The problem at this site is how to cover exposed hydrophobic side chains that lie among many aspartates and glutamates, whose charges are costly to bury without a partner. The target is a DUF7684 family protein from Parvularcula marina, and the binder is a 92-residue minibinder. All structures and outcomes here were computed, and none came from an assay.

Target sequence: MDQLEYFHLPPGGTPPELSCQQPFAAVVVIKADISAEWRRSVSRWLVQSGCLYMMAWGTESSAWDDSVDHANLEAFDYDEIPDEHLVMTTWHDNEPLEDVLWFATNSLEHPVRKIARLILIDISTQERRIEIMNSIARSAD

Starting design: MKKKKEFGKEFIKQKLEKYYEIAEEEAEEDDSEEDLKVAFAILANKAKQIYLFKFGFIDDAFEELLESYSEKEKYSLEEFEELYMEILKYLQ

Here is the predicted structure of the unmutated complex.
């Protein structure tokens, strides 16, 4: 819905444990160089945790888009993905983060599921909570 | 959001052409049939998402086209090209 939960994830780190097993959307903000192997592991975690919409912004955002699509298909042996498990993915490489956050809070649609939970995963070597929260505040305009 | 909701014909072709190139590479390798199935699956998944972003729903005939790859007796580059061309027709 409107509430955004912030998580800092250092490169190579262990993804957080989410407190609820509800479907969620994720804004993945990438400000570090990331190995392909670790990106795949985070993508699998997103899919297995119930992510149904992932929006990538930052370094190699298109590769994150591809990686989550692969993880979604991998979970079904590269056969048909049931609509209620389809993960929608976008990447955003020529717009400010606040535009992505506005879209995430105002315009998300999934073909068959209501997405009530929005998380932000800040992939960076140093936590940037204040900087990110300022972008969230600007996105409200 | 801005990029995916305003899919022009050239963007769709450029995005999907990447997977055609992967399929060409897989067709030249040993045990290529399993790798080609992966290429079909990725193409179909991306096409489905692009269609949903563009139109807000998915046509039954298009969905059946995208799901048909899982029932094939064999996977070949020629059949990949046929699917790719059919997808481009639907996404115009």

In the starting model, the binder's helix 3 ran across the site from target Y78 and L73 to M88. Helix 2 faced target D66 and W91, helix 4 lay beside target E80 and D83, and the N-terminus reached target W102 and F103.

The first variant, N45D in helix 3, reduced predicted binding. Both side chains rested against target L73, but aspartate brought a negative charge near target D69, a likely source of repulsion. Binder Y69 also lost its hydrogen bond to the backbone of target Y78.

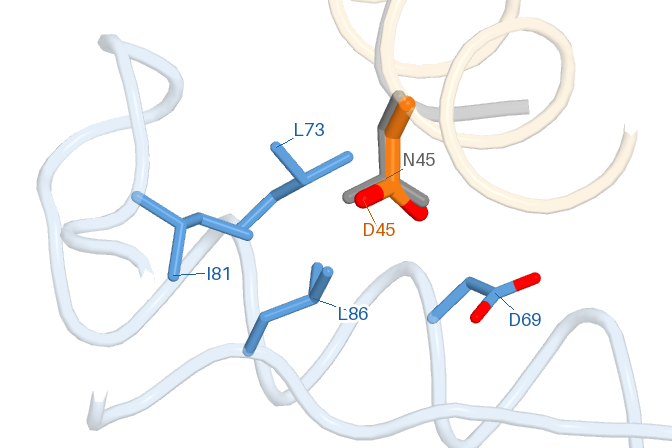
N45D is shown with target D69, L73, I81 and L86, the old side chain in gray, the new in orange and the target's residues in blue. Here and below, any dashes link polar atoms that lie close in one sampled model; a bond that most other predictions lack is treated as absent in the text.

K2E/E63K gave weaker predicted binding than the start. K63 removed a negative charge near target E80 and D83 but only grazed them, and position 2 lost its faint contact with target E95. The salt bridge from binder K15 to target D66 also disappeared. Neither edit can be blamed separately.

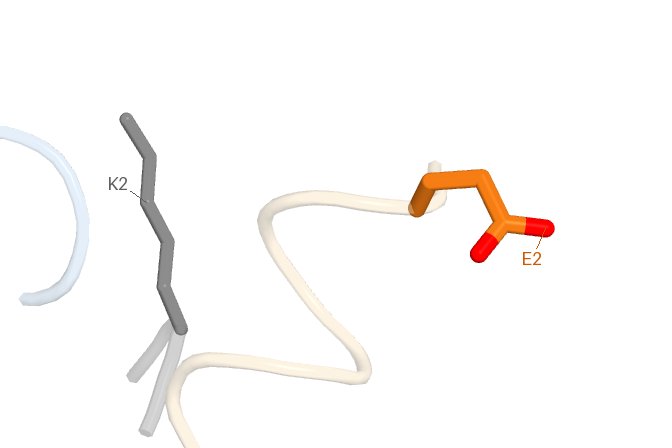
K2E is shown with the old binder laid onto the new pose.

With K48E/Q49M, predicted binding fell sharply. K48 had paired with target D83, whereas glutamate faced like charges there and at E80. Methionine still touched target M88 but could not replace glutamine's hydrogen bonds to D69 and T89, and the binder shifted.

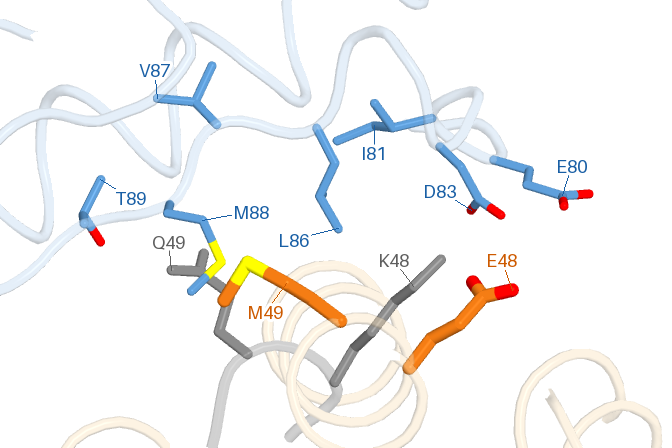
K48E/Q49M is shown with target E80, D83, L86, M88 and T89.

N45A made predicted binding much weaker. Alanine no longer reached target L73, the binder moved, and its F53 left target Y53 and T90. The asparagine may help seat the whole of helix 3.

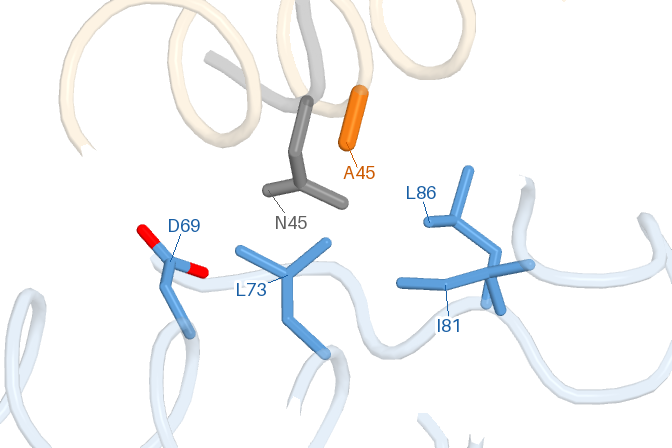
N45A is shown with target D69, L73, I81 and L86.

E6I, in helix 1, improved predicted binding. Glutamate had no consistent partner, while isoleucine settled against target T90, H92 and F103, probably shielding that patch from water. Binder K15 gained hydrogen bonds to target S62, although binder F11 left target W91. This became the best design so far and the base for the next edits.

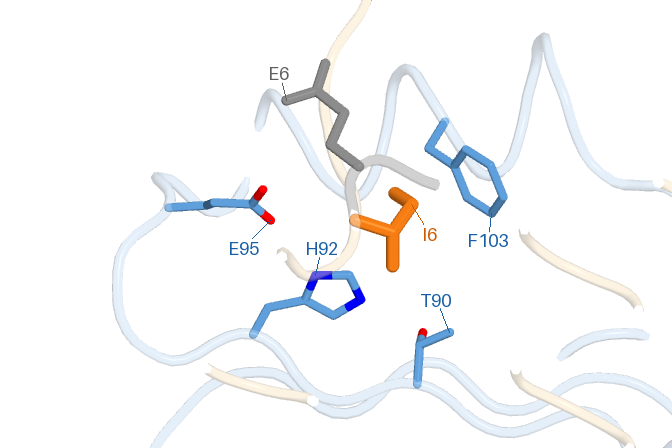
E6I is shown with target T90, H92, E95 and F103, the old binder overlaid on the new pose.

K48Y greatly reduced predicted binding relative to that design. Tyrosine hydrogen-bonded to target D83 and leaned on L86, but the salt bridge was gone. A neutral donor was apparently a poor substitute for a positive charge here.

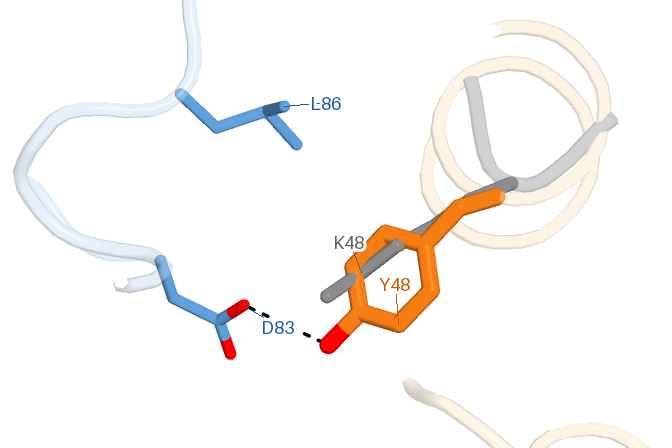
K48Y is shown with target D83 and L86.

For K46R/F53M, predicted binding was much weaker. Arginine kept the salt bridges to target D65 and D69 but lost lysine's hydrogen bonds to T89, and binder K15 let go of target S62 and D66. Methionine lay against target M88 and T90, where phenylalanine had made only light contact. The lost polar bonds are a plausible cause, though the edits were not separated.

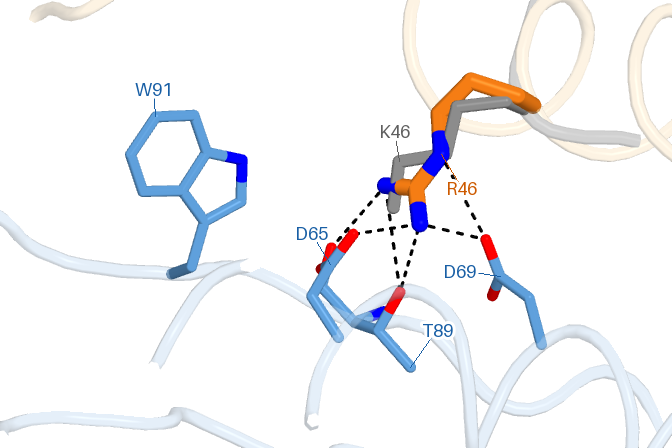
K46R is shown with target D65, D69, T89 and W91.

N45Y/L52V reduced predicted binding by a wide margin. Valine kept leucine's contacts with target M88 and P111. Tyrosine reached beyond target L73 to D69, N72, I81 and L86, but the binder shifted and its K15 lost target S62 and D66. The ring may have been too bulky for the original seating.

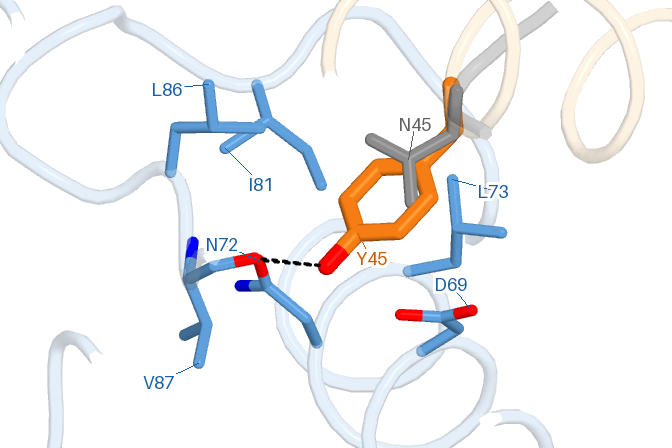
N45Y is shown with target D69, N72, L73, I81, L86 and V87.

I6E/N45L weakened predicted binding. Restoring glutamate gave up the contacts with target T90, H92 and F103, while leucine added target D69 and I81 to the L73 contact in a shifted pose. Because the reversion removed an earlier gain, leucine's own effect is unclear.

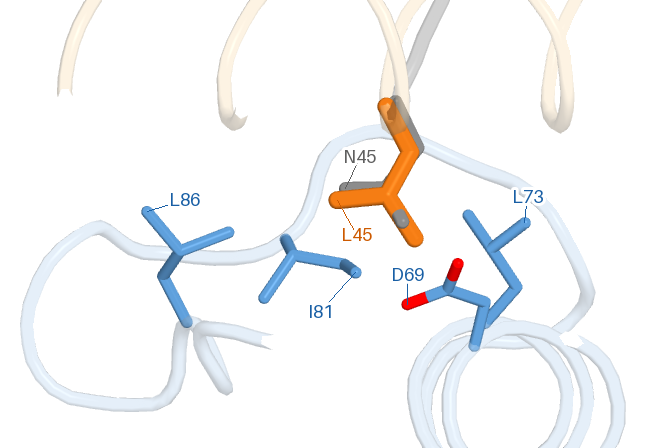
N45L is shown with target D69, L73, I81 and L86.

With K5N/K15Y, predicted binding was reduced. K5 had only brushed target E95, but K15 had bonded to target S62, D65 and D66 while lying against W91. Tyrosine retained just the W91 contact, making it the likelier cause.

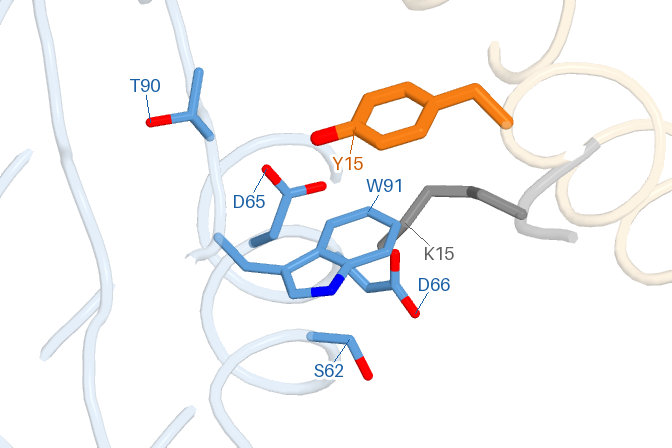
K15Y is shown with target S62, D65, D66, T90 and W91.

I42M left predicted binding essentially unchanged. Methionine covered target H70 and L73 as isoleucine had, and also reached D66 and D69. Nonpolar contact with those acids may offer little, and the edit was not kept.

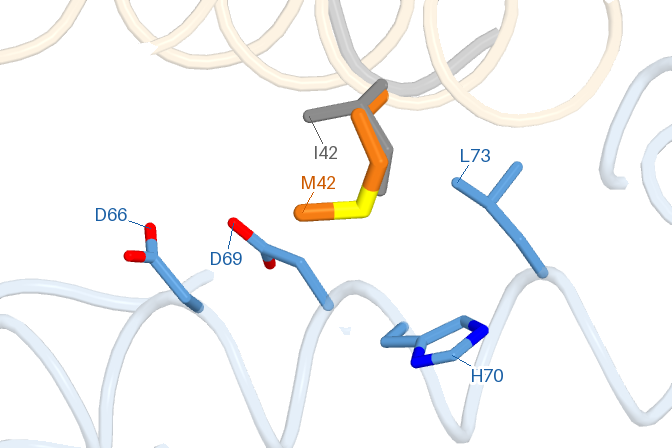
I42M is shown with target D66, D69, H70 and L73.

After I6N, predicted binding was far weaker. Asparagine did not hold target T90, H92 or F103, although binder K5 moved onto the latter two. Together with the glutamate result, this suggests that position 6 needs nonpolar surface, beyond simply being uncharged.

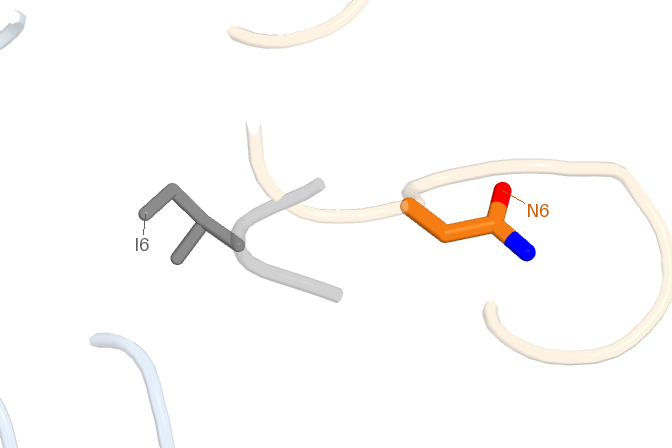
I6N is shown with the old binder laid onto the new pose.

K46E sharply reduced predicted binding. It put a carboxylate beside target D65 and D69, which lysine had bridged, and removed the hydrogen bonds to T89. Turning attraction into repulsion is the natural explanation.

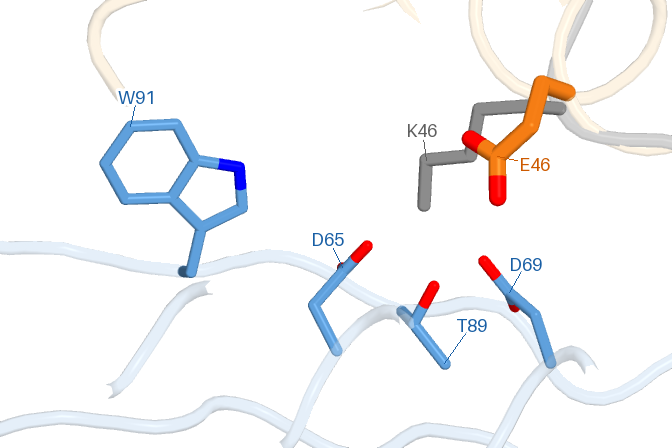
K46E is shown with target D65, D69, T89 and W91.

K37V, early in helix 3, gave much weaker predicted binding. Lysine had only skimmed the target's D77, Y78 and D79 in the best design so far, yet with valine the binder could not be placed reliably. Those light contacts do not explain so large a loss.

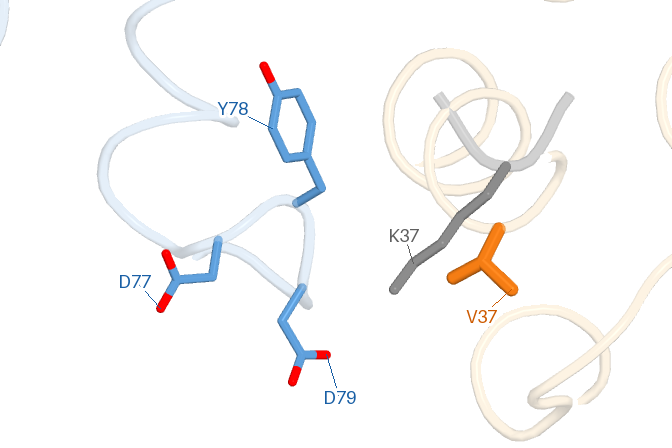
K37V is shown with target D77, Y78 and D79.

Q49Y/E67L greatly weakened predicted binding. Tyrosine spread over target L86, V87, M88, H110 and P111, but gave up the hydrogen bonds to D69 and T89 as the binder moved. L67 removed a like charge near target E80 without finding a partner. The larger footprint at position 49 seems not to have offset what was lost.

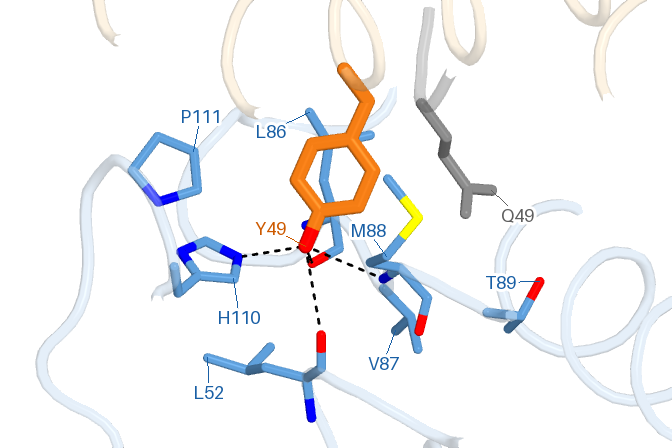
Q49Y is shown with target L86, V87, M88, T89, H110 and P111.

With I6V/Q49M, predicted binding dropped steeply. Valine held target T90 and F103 but missed H92, and methionine traded glutamine's hydrogen bonds for contact along target L86 to M88. Each replacement of Q49 came with a shifted pose, which suggests an anchoring role, although each also carried a second edit.

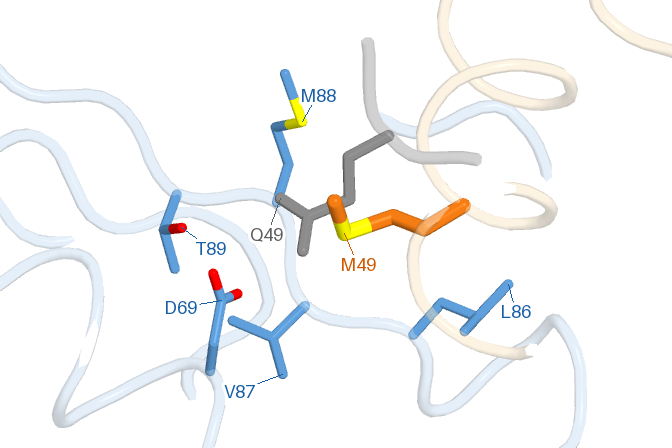
Q49M is shown with target D69, L86, V87, M88 and T89.

K37F left predicted binding much reduced. Phenylalanine pressed against target Y78, which lysine had hardly engaged, but binder A41 lost its own contact with that ring. As with valine, a hydrophobic side chain appeared ill suited to this acidic loop.

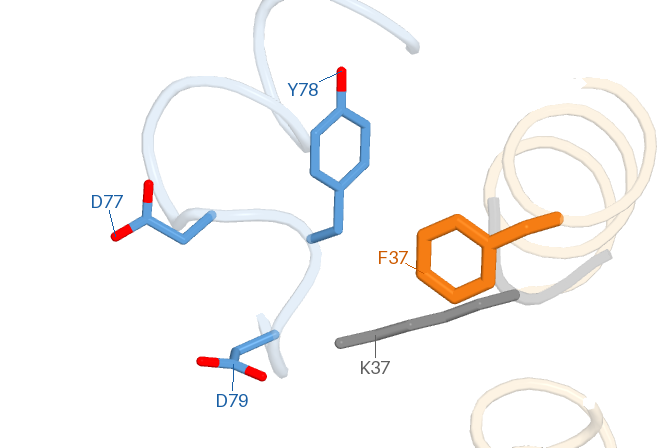
K37F is shown with target D77, Y78 and D79.

K37R/V38K gave stronger predicted binding. Arginine hydrogen-bonded to the backbone of target D77 and Y78, and K38 preserved valine's contact with Y78. Binder M1 and F11 also regained target W102 and W91, respectively. Arginine's reach and the extra positive charge could both have helped, so the credit belongs to the pair. Both joined E6I in the best design so far.

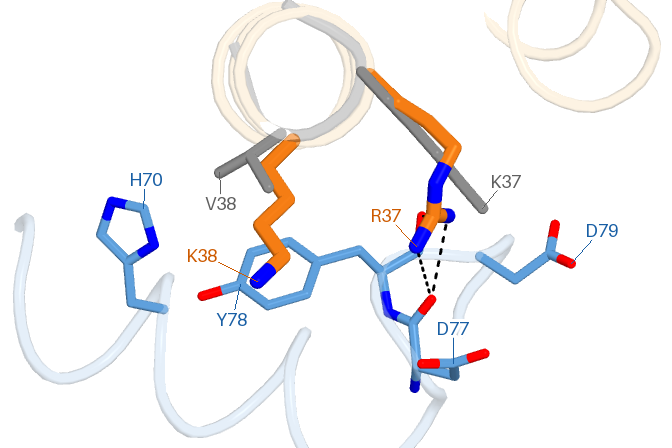
K37R/V38K is shown with target H70, D77, Y78 and D79.

Y19K, in helix 2, reduced predicted binding against that design. Tyrosine had lain against target D66 and hydrogen-bonded to it, whereas lysine formed salt bridges with D65, D66 and D69. Meanwhile binder I6 slipped off target T90 and H92. Binder K15 and K46 already served those acids, so another lysine may have added little.

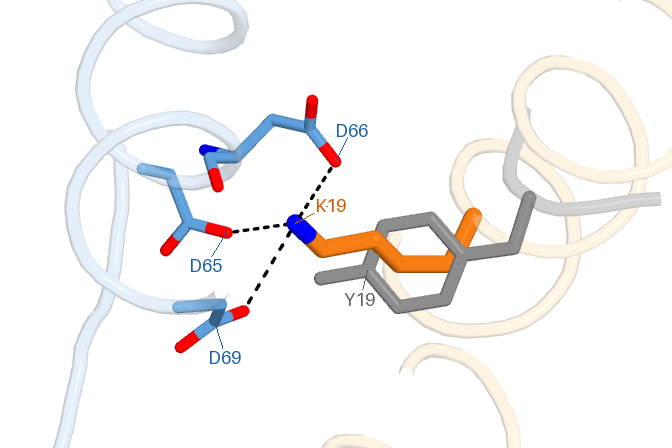
Y19K is shown with target D65, D66 and D69, the old binder overlaid on the new pose.

The best design overall carried E6I/K37R/V38K. Its interface was modelled with confidence, and its predicted binding was much stronger than that of the start.

Final design: MKKKKIFGKEFIKQKLEKYYEIAEEEAEEDDSEEDLRKAFAILANKAKQIYLFKFGFIDDAFEELLESYSEKEKYSLEEFEELYMEILKYLQ

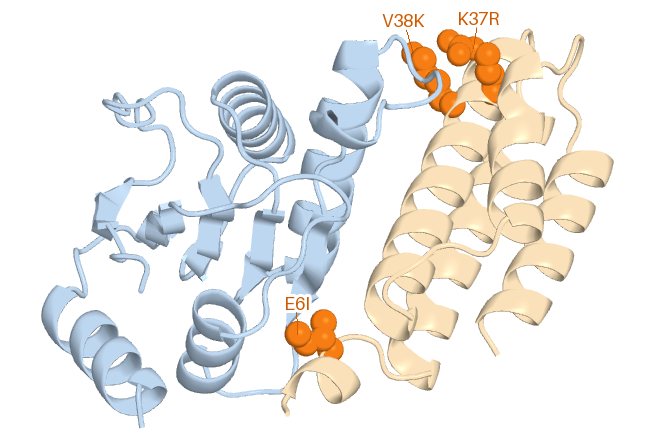
The final complex is shown with the target in pale blue, the binder in pale orange and the side chains changed from the start as orange spheres.

The predictions favor a binder whose polar groups are precisely placed on this target. Lysines at binder positions 15, 46 and 48 meet target D65, D66, D69 and D83, with K15 also bonding to target S62 and K46 to target T89. Glutamine appears preferred at 49, linking target D69 and T89, though that evidence comes from paired edits. Against target L73, asparagine fared best at 45, while 42 accepted isoleucine or methionine. At the edges, the predictions favor isoleucine at 6 on target T90, H92 and F103, and the R37 and K38 pair at the loop around target Y78.

They disfavor acids at binder positions 45 and 46, polar residues at 6, hydrophobic residues at 37, and trading salt bridges or hydrogen bonds for bulk. Extra contacts, even salt bridges, did not improve predicted binding in the variants that shifted the binder or loosened the hold of I6.